Researcher: How does a binder cover exposed aromatic and aliphatic side chains while also satisfying the polar loops around them? That is the problem at this site on the antitoxin Xre/MbcA/ParS-like toxin-binding domain-containing protein from Paraburkholderia.

The target sequence is: MNDATIQTLVAVALTAQDGSGEQALRALADGCGLVAQVQTMVDESGNPAGFDASGWTCTWLMQSNPALGGQRPVGYLTTQDGRDRIANLLATAQSGAYG

The starting nanobody is: EVKLVESGGGLVQPGGSLRLSCAASIFDFLFFNMGWYRQTPGKQRDLVADIKGPDKLNYGDSVKGRFTISRDNTKNTVYLQMNSLKPEDTAVYYCAARGVFKPDYDYWGQGTQVTVSS

Predicted complex (target, then binder):
């Protein structure tokens, strides 16, 4: 997925007031590899049954995040550096968060 | 550090209602599956209800249809609405948290007493 497509999907996810916003958000979460990352992390936990990795990732992407100064993760997806930061933030939750 | 504080317990008549709250001091609340358990003296803690991820709900058989678990991610709070209360619901109710990427419950509150009696 190229950067221009990602920018368009981010804009739709943030502004659309119909089902296209949800579709754009799902496309971003899948296409940036974040749903696969979340699913792998849950599978490694030993308790994956019933967990909705797609729904969780979409919710997380739109939630204000204190580690990002109150910004939403979805806004960082428009650049490679931002995508790397978001993937790393998720990985930190598994490896370094003892809570 | 995760800290969980329950509130809303008390004495209530059979058929009454209570709403329990659990305030979580958690850096990123969405990273936790949340649940309610209850315990009577001499018995193990029993599942009352849990939320896995944003919206997967599970209930113990004895409370299904009467209790509702919910969470508010903007307030870092999980709730247990208890309706049609029975004397058998008398117990200490515990809030529990488990990292969504962890296999077991890691954190427990101190508990809040619910007593259902005439």
């Amino acid at each position: 997925m190229n950067d221009a497509t990602i920018q368009t999907l981010v804009a739709v996810a943030l502004t659309a007031q119909d089902g296209s916003g949800e579709q754009a958000l799902r496309a971003l979460a899948d296409g940036c590899g974040l749903v696969a990352q979340v699913q792998t992390m849950v599978d490694e936990s030993g308790n994956p049954a019933g967990f909705d990795a797609s729904g969780w990732t979409c919710t997380w992407l739109m939630q204000s995040n204190p580690a990002l100064g109150g910004q939403r993760p979805v806004g960082y997806l428009t650049t490679q550096d931002g995508r790397d930061r978001i993937a790393n933030l998720l990985a930190t939750a598994q490896s370094g968060a003892y809570g | 550090e995760v800290k969980l504080v329950e509130s809303g317990g008390g004495l209530v008549q059979p058929g009454g209602s209570l709403r329990l709250s659990c305030a979580a001091s958690i850096f990123d609340f969405l990273f936790f599956n949340m649940g309610w358990y209850r315990q009577t003296p001499g018995k193990q803690r029993d599942l009352v209800a849990d939320i896995k991820g944003p919206d997967k709900l599970n209930y113990g058989d004895s409370v299904k249809g009467r209790f509702t678990i919910s969470r508010d991610n903007t307030k870092n709070t999980v709730y247990l609405q208890m309706n049609s209360l029975k004397p058998e619901d008398t117990a200490v109710y515990y809030c529990a948290a488990r990292g969504v990427f962890k296999p077991d419950y890691d954190y427990w509150g101190q508990g809040t007493q619910v007593t259902v009696s005439s």

Modeller: The structures and binding effects here may be plausible, but all are computed rather than measured. Numbering runs sequentially along each chain, without an antibody scheme. Each variant is compared with the parent, meaning the best design so far.

Researcher: In the binder's CDR1, N33 only grazes target F51. What does N33P do?

Modeller: It is computed to be strongly unfavorable, and no reliable complex emerges. Proline removes a backbone NH and restricts the chain, so it may distort the loop's base.

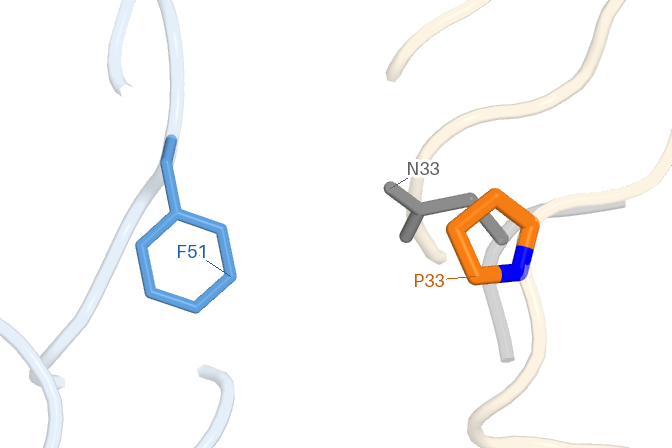
N33P beside target F51, with the old side chain gray, the new one orange and target residues blue. Only one of the repeated predictions is pictured each time, with dashes for its possible hydrogen bonds; the text counts only contacts that most of the models share.

Researcher: And G53A in CDR2, where glycine lightly brushes target F51 and W56?

Modeller: The calculation is indifferent. Alanine brushes the same rings, suggesting that a methyl fits but adds little.

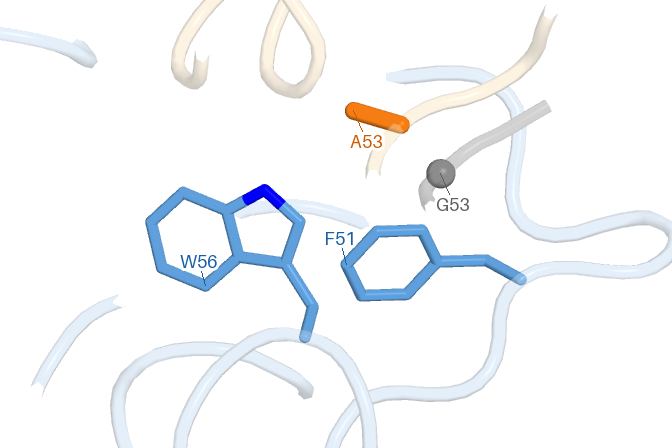
G53A with target F51 and W56.

Researcher: F31 in CDR1 rests against target W56, W60 and A93. How does F31L fare?

Modeller: It performs about equally in silico. Leucine keeps target W56 and A93 and trades W60 for Y98, so a sizeable aliphatic group can apparently replace the ring.

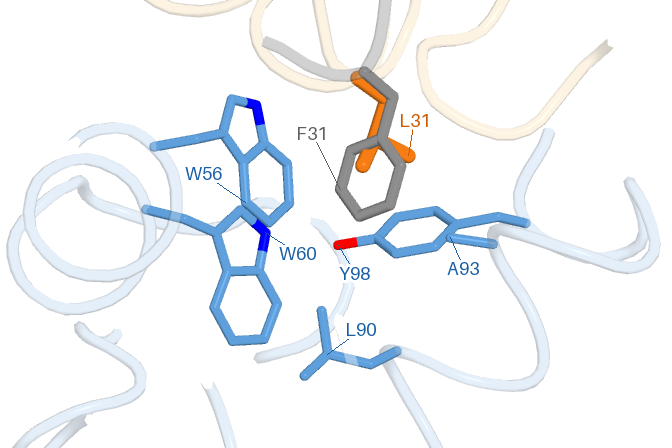
F31L among target W56, W60, L90, A93 and Y98.

Researcher: What about V100T in CDR3, where valine leans on target F51?

Modeller: Predicted binding hardly changes. Threonine meets target F51 and W56, probably because its branched shape resembles valine's.

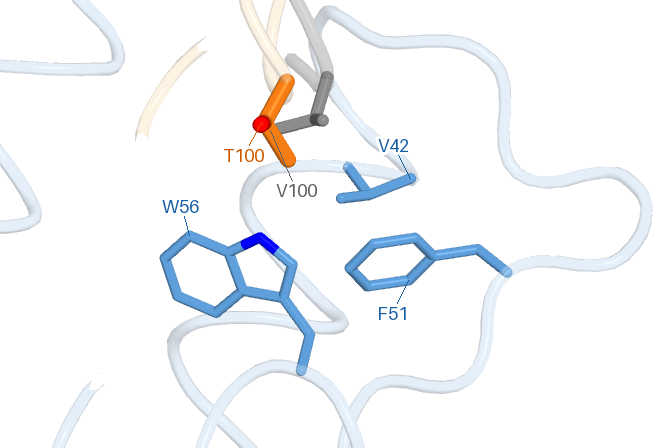
V100T with target V42, F51 and W56.

Researcher: P54 in CDR2 lies against target G55 and W56. What follows from P54T?

Modeller: It is neither favored nor disfavored. Threonine touches target T59 instead, seemingly an even exchange.

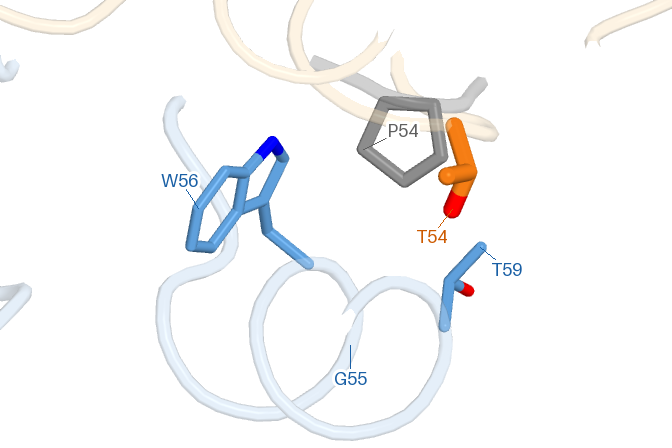
P54T with target G55, W56 and T59.

Researcher: Nearby, binder K56 contacts target G50. What does K56Q do?

Modeller: This variant is expected to be a stronger binder and becomes the parent. Glutamine hydrogen-bonds to the backbone of target G50 and D52, while binder F101 gains a backbone bond with target G46. These may outweigh the contacts binder L30 loses with target W56 and T59.

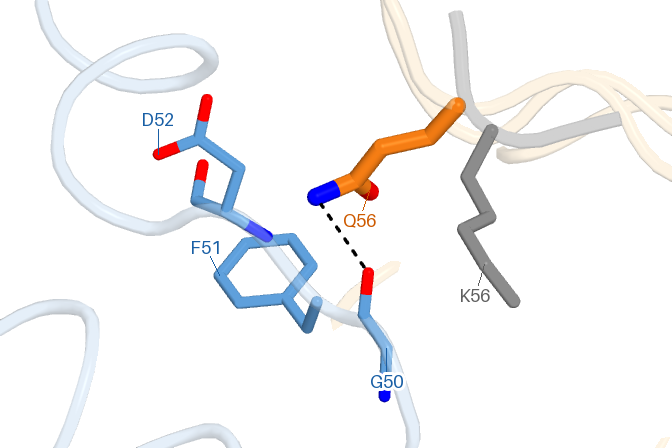
K56Q with target G50, F51 and D52.

Researcher: In this parent, V100 touches target F51 and W56. How about V100L?

Modeller: It underperforms in silico. Leucine reaches the same rings, but binder F101 loses its bond to target G46. Some neutral variants lose that bond too, so a poorer fit for the longer side chain is a possible cause.

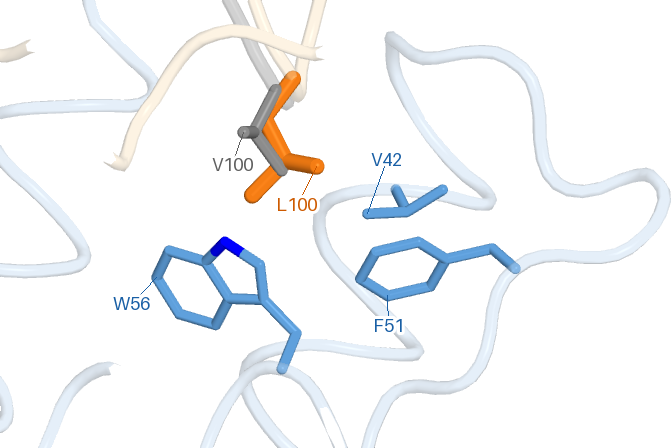
V100L with target V42, F51 and W56.

Researcher: R98E reverses a CDR3 charge that scarcely reaches target N47. What happens?

Modeller: The substitution is computed to be roughly neutral. Glutamate makes no persistent target contact, suggesting that this charge matters little to the interface.

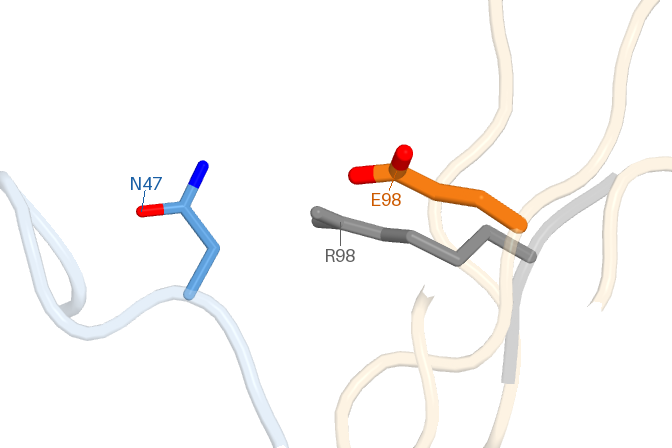
R98E near target N47.

Researcher: L30 in CDR1 now sits against target W60 and Q63. And L30H?

Modeller: The calculation disfavors it. Histidine keeps both contacts and hydrogen-bonds to target Q63 and the S64 backbone, while binder Q56 loses its bond to target G50. The added bonds may not repay the cost of stripping water from histidine.

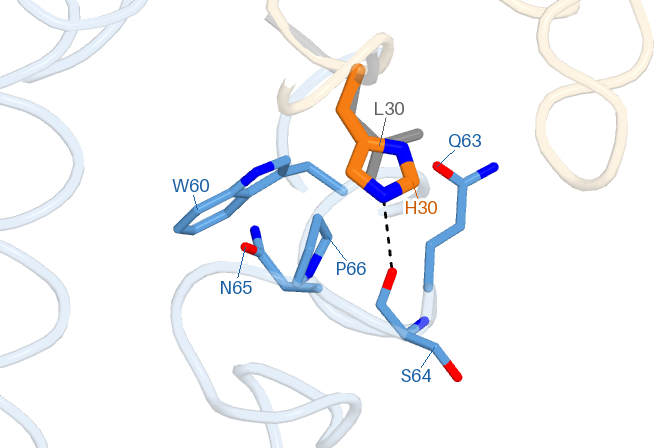
L30H with target W60, Q63, S64, N65 and P66.

Researcher: P103 in CDR3 skims target S45, G46 and N47. What comes of P103Y?

Modeller: Binding is expected to stay similar. Tyrosine contacts target G46 and forms a backbone-to-backbone bond with S45, but binder F101's bond to target G46 disappears, perhaps offsetting that.

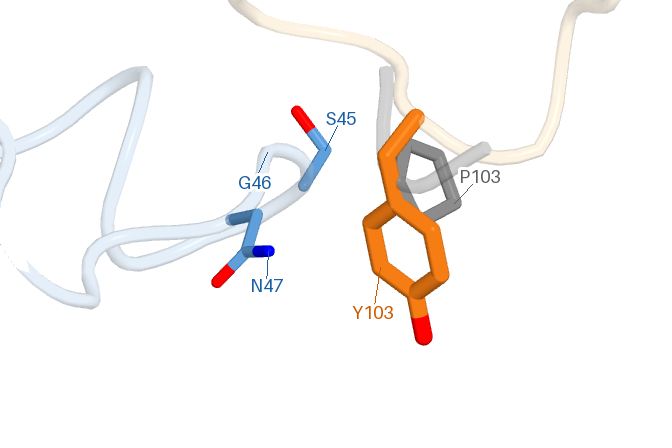
P103Y with target S45, G46 and N47.

Researcher: Its neighbor K102 has only glancing contact with that target stretch and Q94. What about K102H?

Modeller: It roughly ties with the parent in silico. Histidine also stays at the margin, which probably explains the indifference.

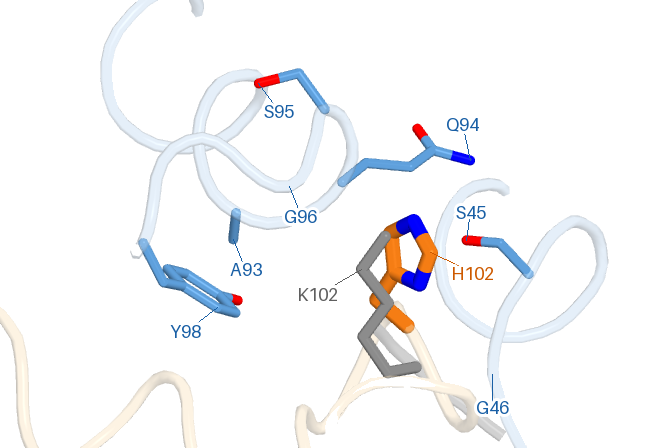
K102H with target S45, G46, A93, Q94, S95, G96 and Y98.

Researcher: Binder P54 now just brushes target T59. How does P54F compare?

Modeller: It outperforms the parent in silico and is carried forward with K56Q. Phenylalanine lies against target W56, T59 and W60, plausibly covering a hydrophobic helix face that proline and threonine are too small to span.

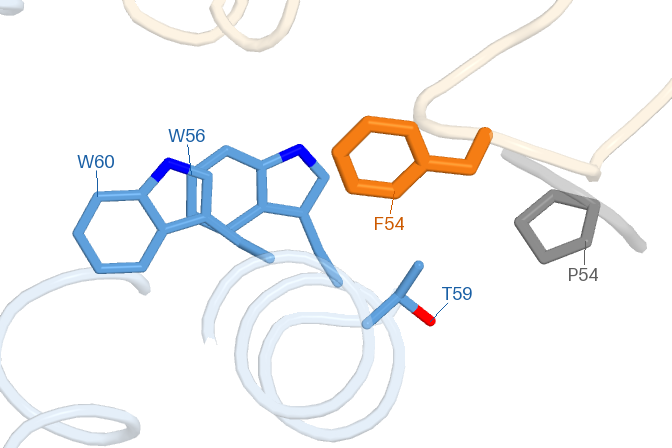
P54F with target W56, T59 and W60, the old binder superimposed on the new pose.

Researcher: Binder Q56 hydrogen-bonds to the backbone of target G50. What does Q56T change?

Modeller: The calculation has no clear preference, so glutamine stays. Threonine holds no lasting contact, which suggests that the bond is dispensable in this parent.

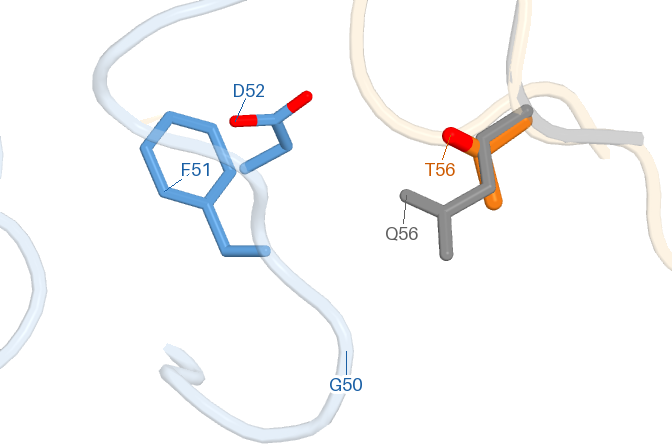
Q56T with target G50, F51 and D52.

Researcher: Consider F54E+P103E. Binder F54 covers target W56, T59 and W60, while P103 grazes target S45, G46 and N47.

Modeller: That variant is expected to be a much weaker binder, and it cannot be placed on the target with confidence. Putting a carboxylate against hydrophobic surface is a likely cost, but neither substitution is assessed alone.

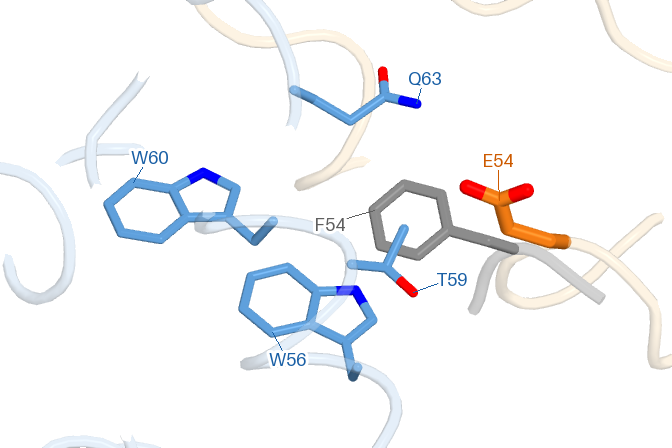
F54E with target W56, T59, W60 and Q63.

Researcher: In CDR1, D28 rests on target P66. What about D28N?

Modeller: It is heavily disfavored by the calculation. Asparagine only skirts target N65, A67 and Y98, and binder F101 loses backbone bonds to target S45 and G46. The carboxylate may help position the binder, though the contacts don't fully explain so large an effect.

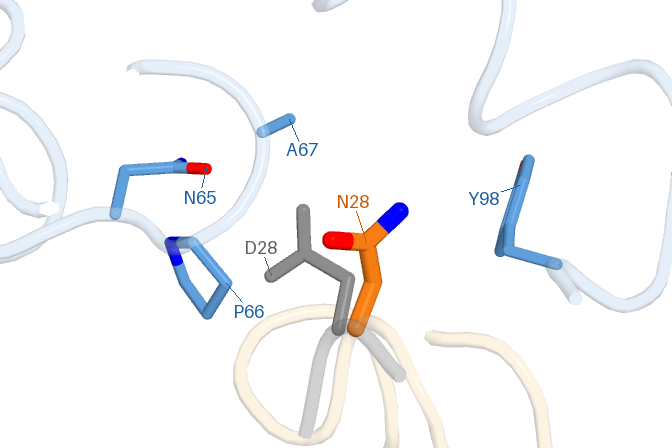
D28N with target N65, P66, A67 and Y98.

Researcher: Binder K52 and Q56 hydrogen-bond to the target backbone at A49 and G50, respectively. How does K52I+Q56T fare?

Modeller: The pair is computed to be favorable and joins F54 in the new parent. Isoleucine nestles against target G50 and F51, while threonine contacts G50 and bonds to its backbone. Binder D28 and L30 gain bonds to target N65 and W56, respectively. Since Q56T alone is neutral, isoleucine's nonpolar contact probably drives the gain, although the two may cooperate.

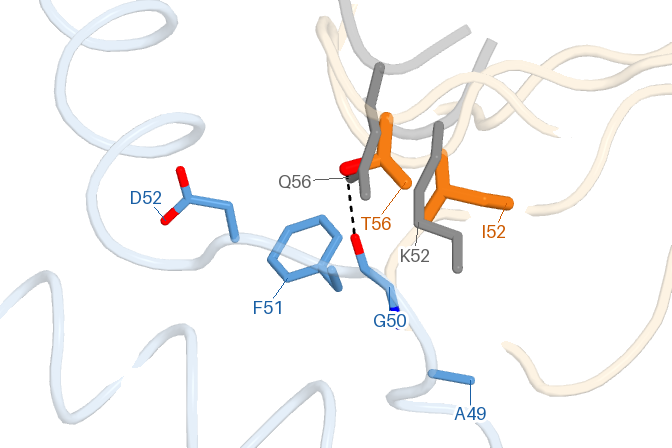
K52I+Q56T with target A49, G50, F51 and D52.

Researcher: Binder F31 now contacts target W56, W60, L90, A93 and Y98. What does F31T do?

Modeller: It underperforms by a wide margin in silico. Threonine retains only target W56. Given that leucine is tolerated in the starting design, this pocket seems to need hydrophobic bulk more than aromaticity.

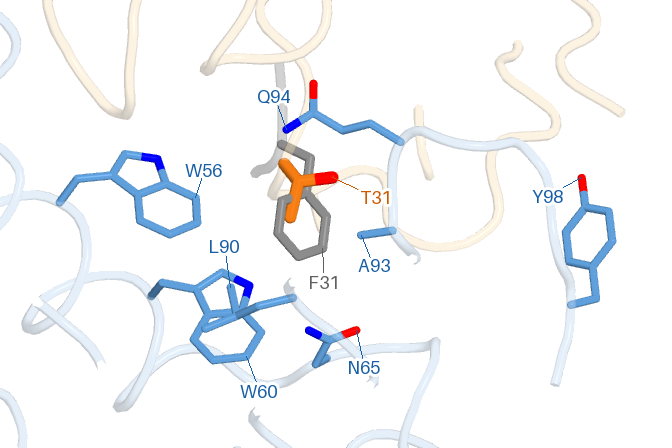
F31T with target W56, W60, N65, L90, A93, Q94 and Y98.

Researcher: Which design ranks highest overall?

Modeller: The one carrying K52I+P54F+K56T relative to the start. It is expected to be a far stronger binder, and its interface is predicted with confidence.

Its sequence is: EVKLVESGGGLVQPGGSLRLSCAASIFDFLFFNMGWYRQTPGKQRDLVADIIGFDTLNYGDSVKGRFTISRDNTKNTVYLQMNSLKPEDTAVYYCAARGVFKPDYDYWGQGTQVTVSS

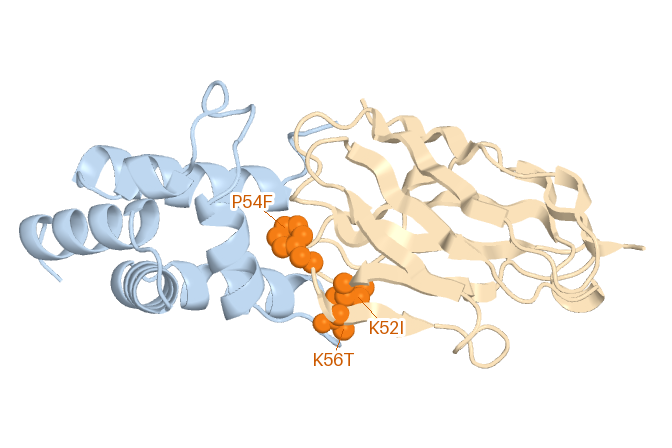
The whole final complex, with the target pale blue, the binder pale orange and the side chains of K52I+P54F+K56T as orange spheres.

Researcher: What does this target want from a binder?

Modeller: The predictions favor hydrophobic coverage of target F51, W56 and W60. On the binder, that means a large nonpolar residue at 31, phenylalanine at 54, leucine over histidine at 30, a compact branched residue at 100, and isoleucine at 52 paired with threonine at 56. Binder F101 covers target V38, M41, V42, A93 and Q94, though no variant probes it.

Around that core, they favor aspartate at binder position 28 and an uncharged polar residue at 56, while 53, 98 and 102 tolerate the replacements tried. They disfavor proline at 33, threonine at 31, asparagine at 28, leucine at 100 and glutamates at 54 and 103 together. Extra hydrogen bonds alone do not guarantee better predicted binding.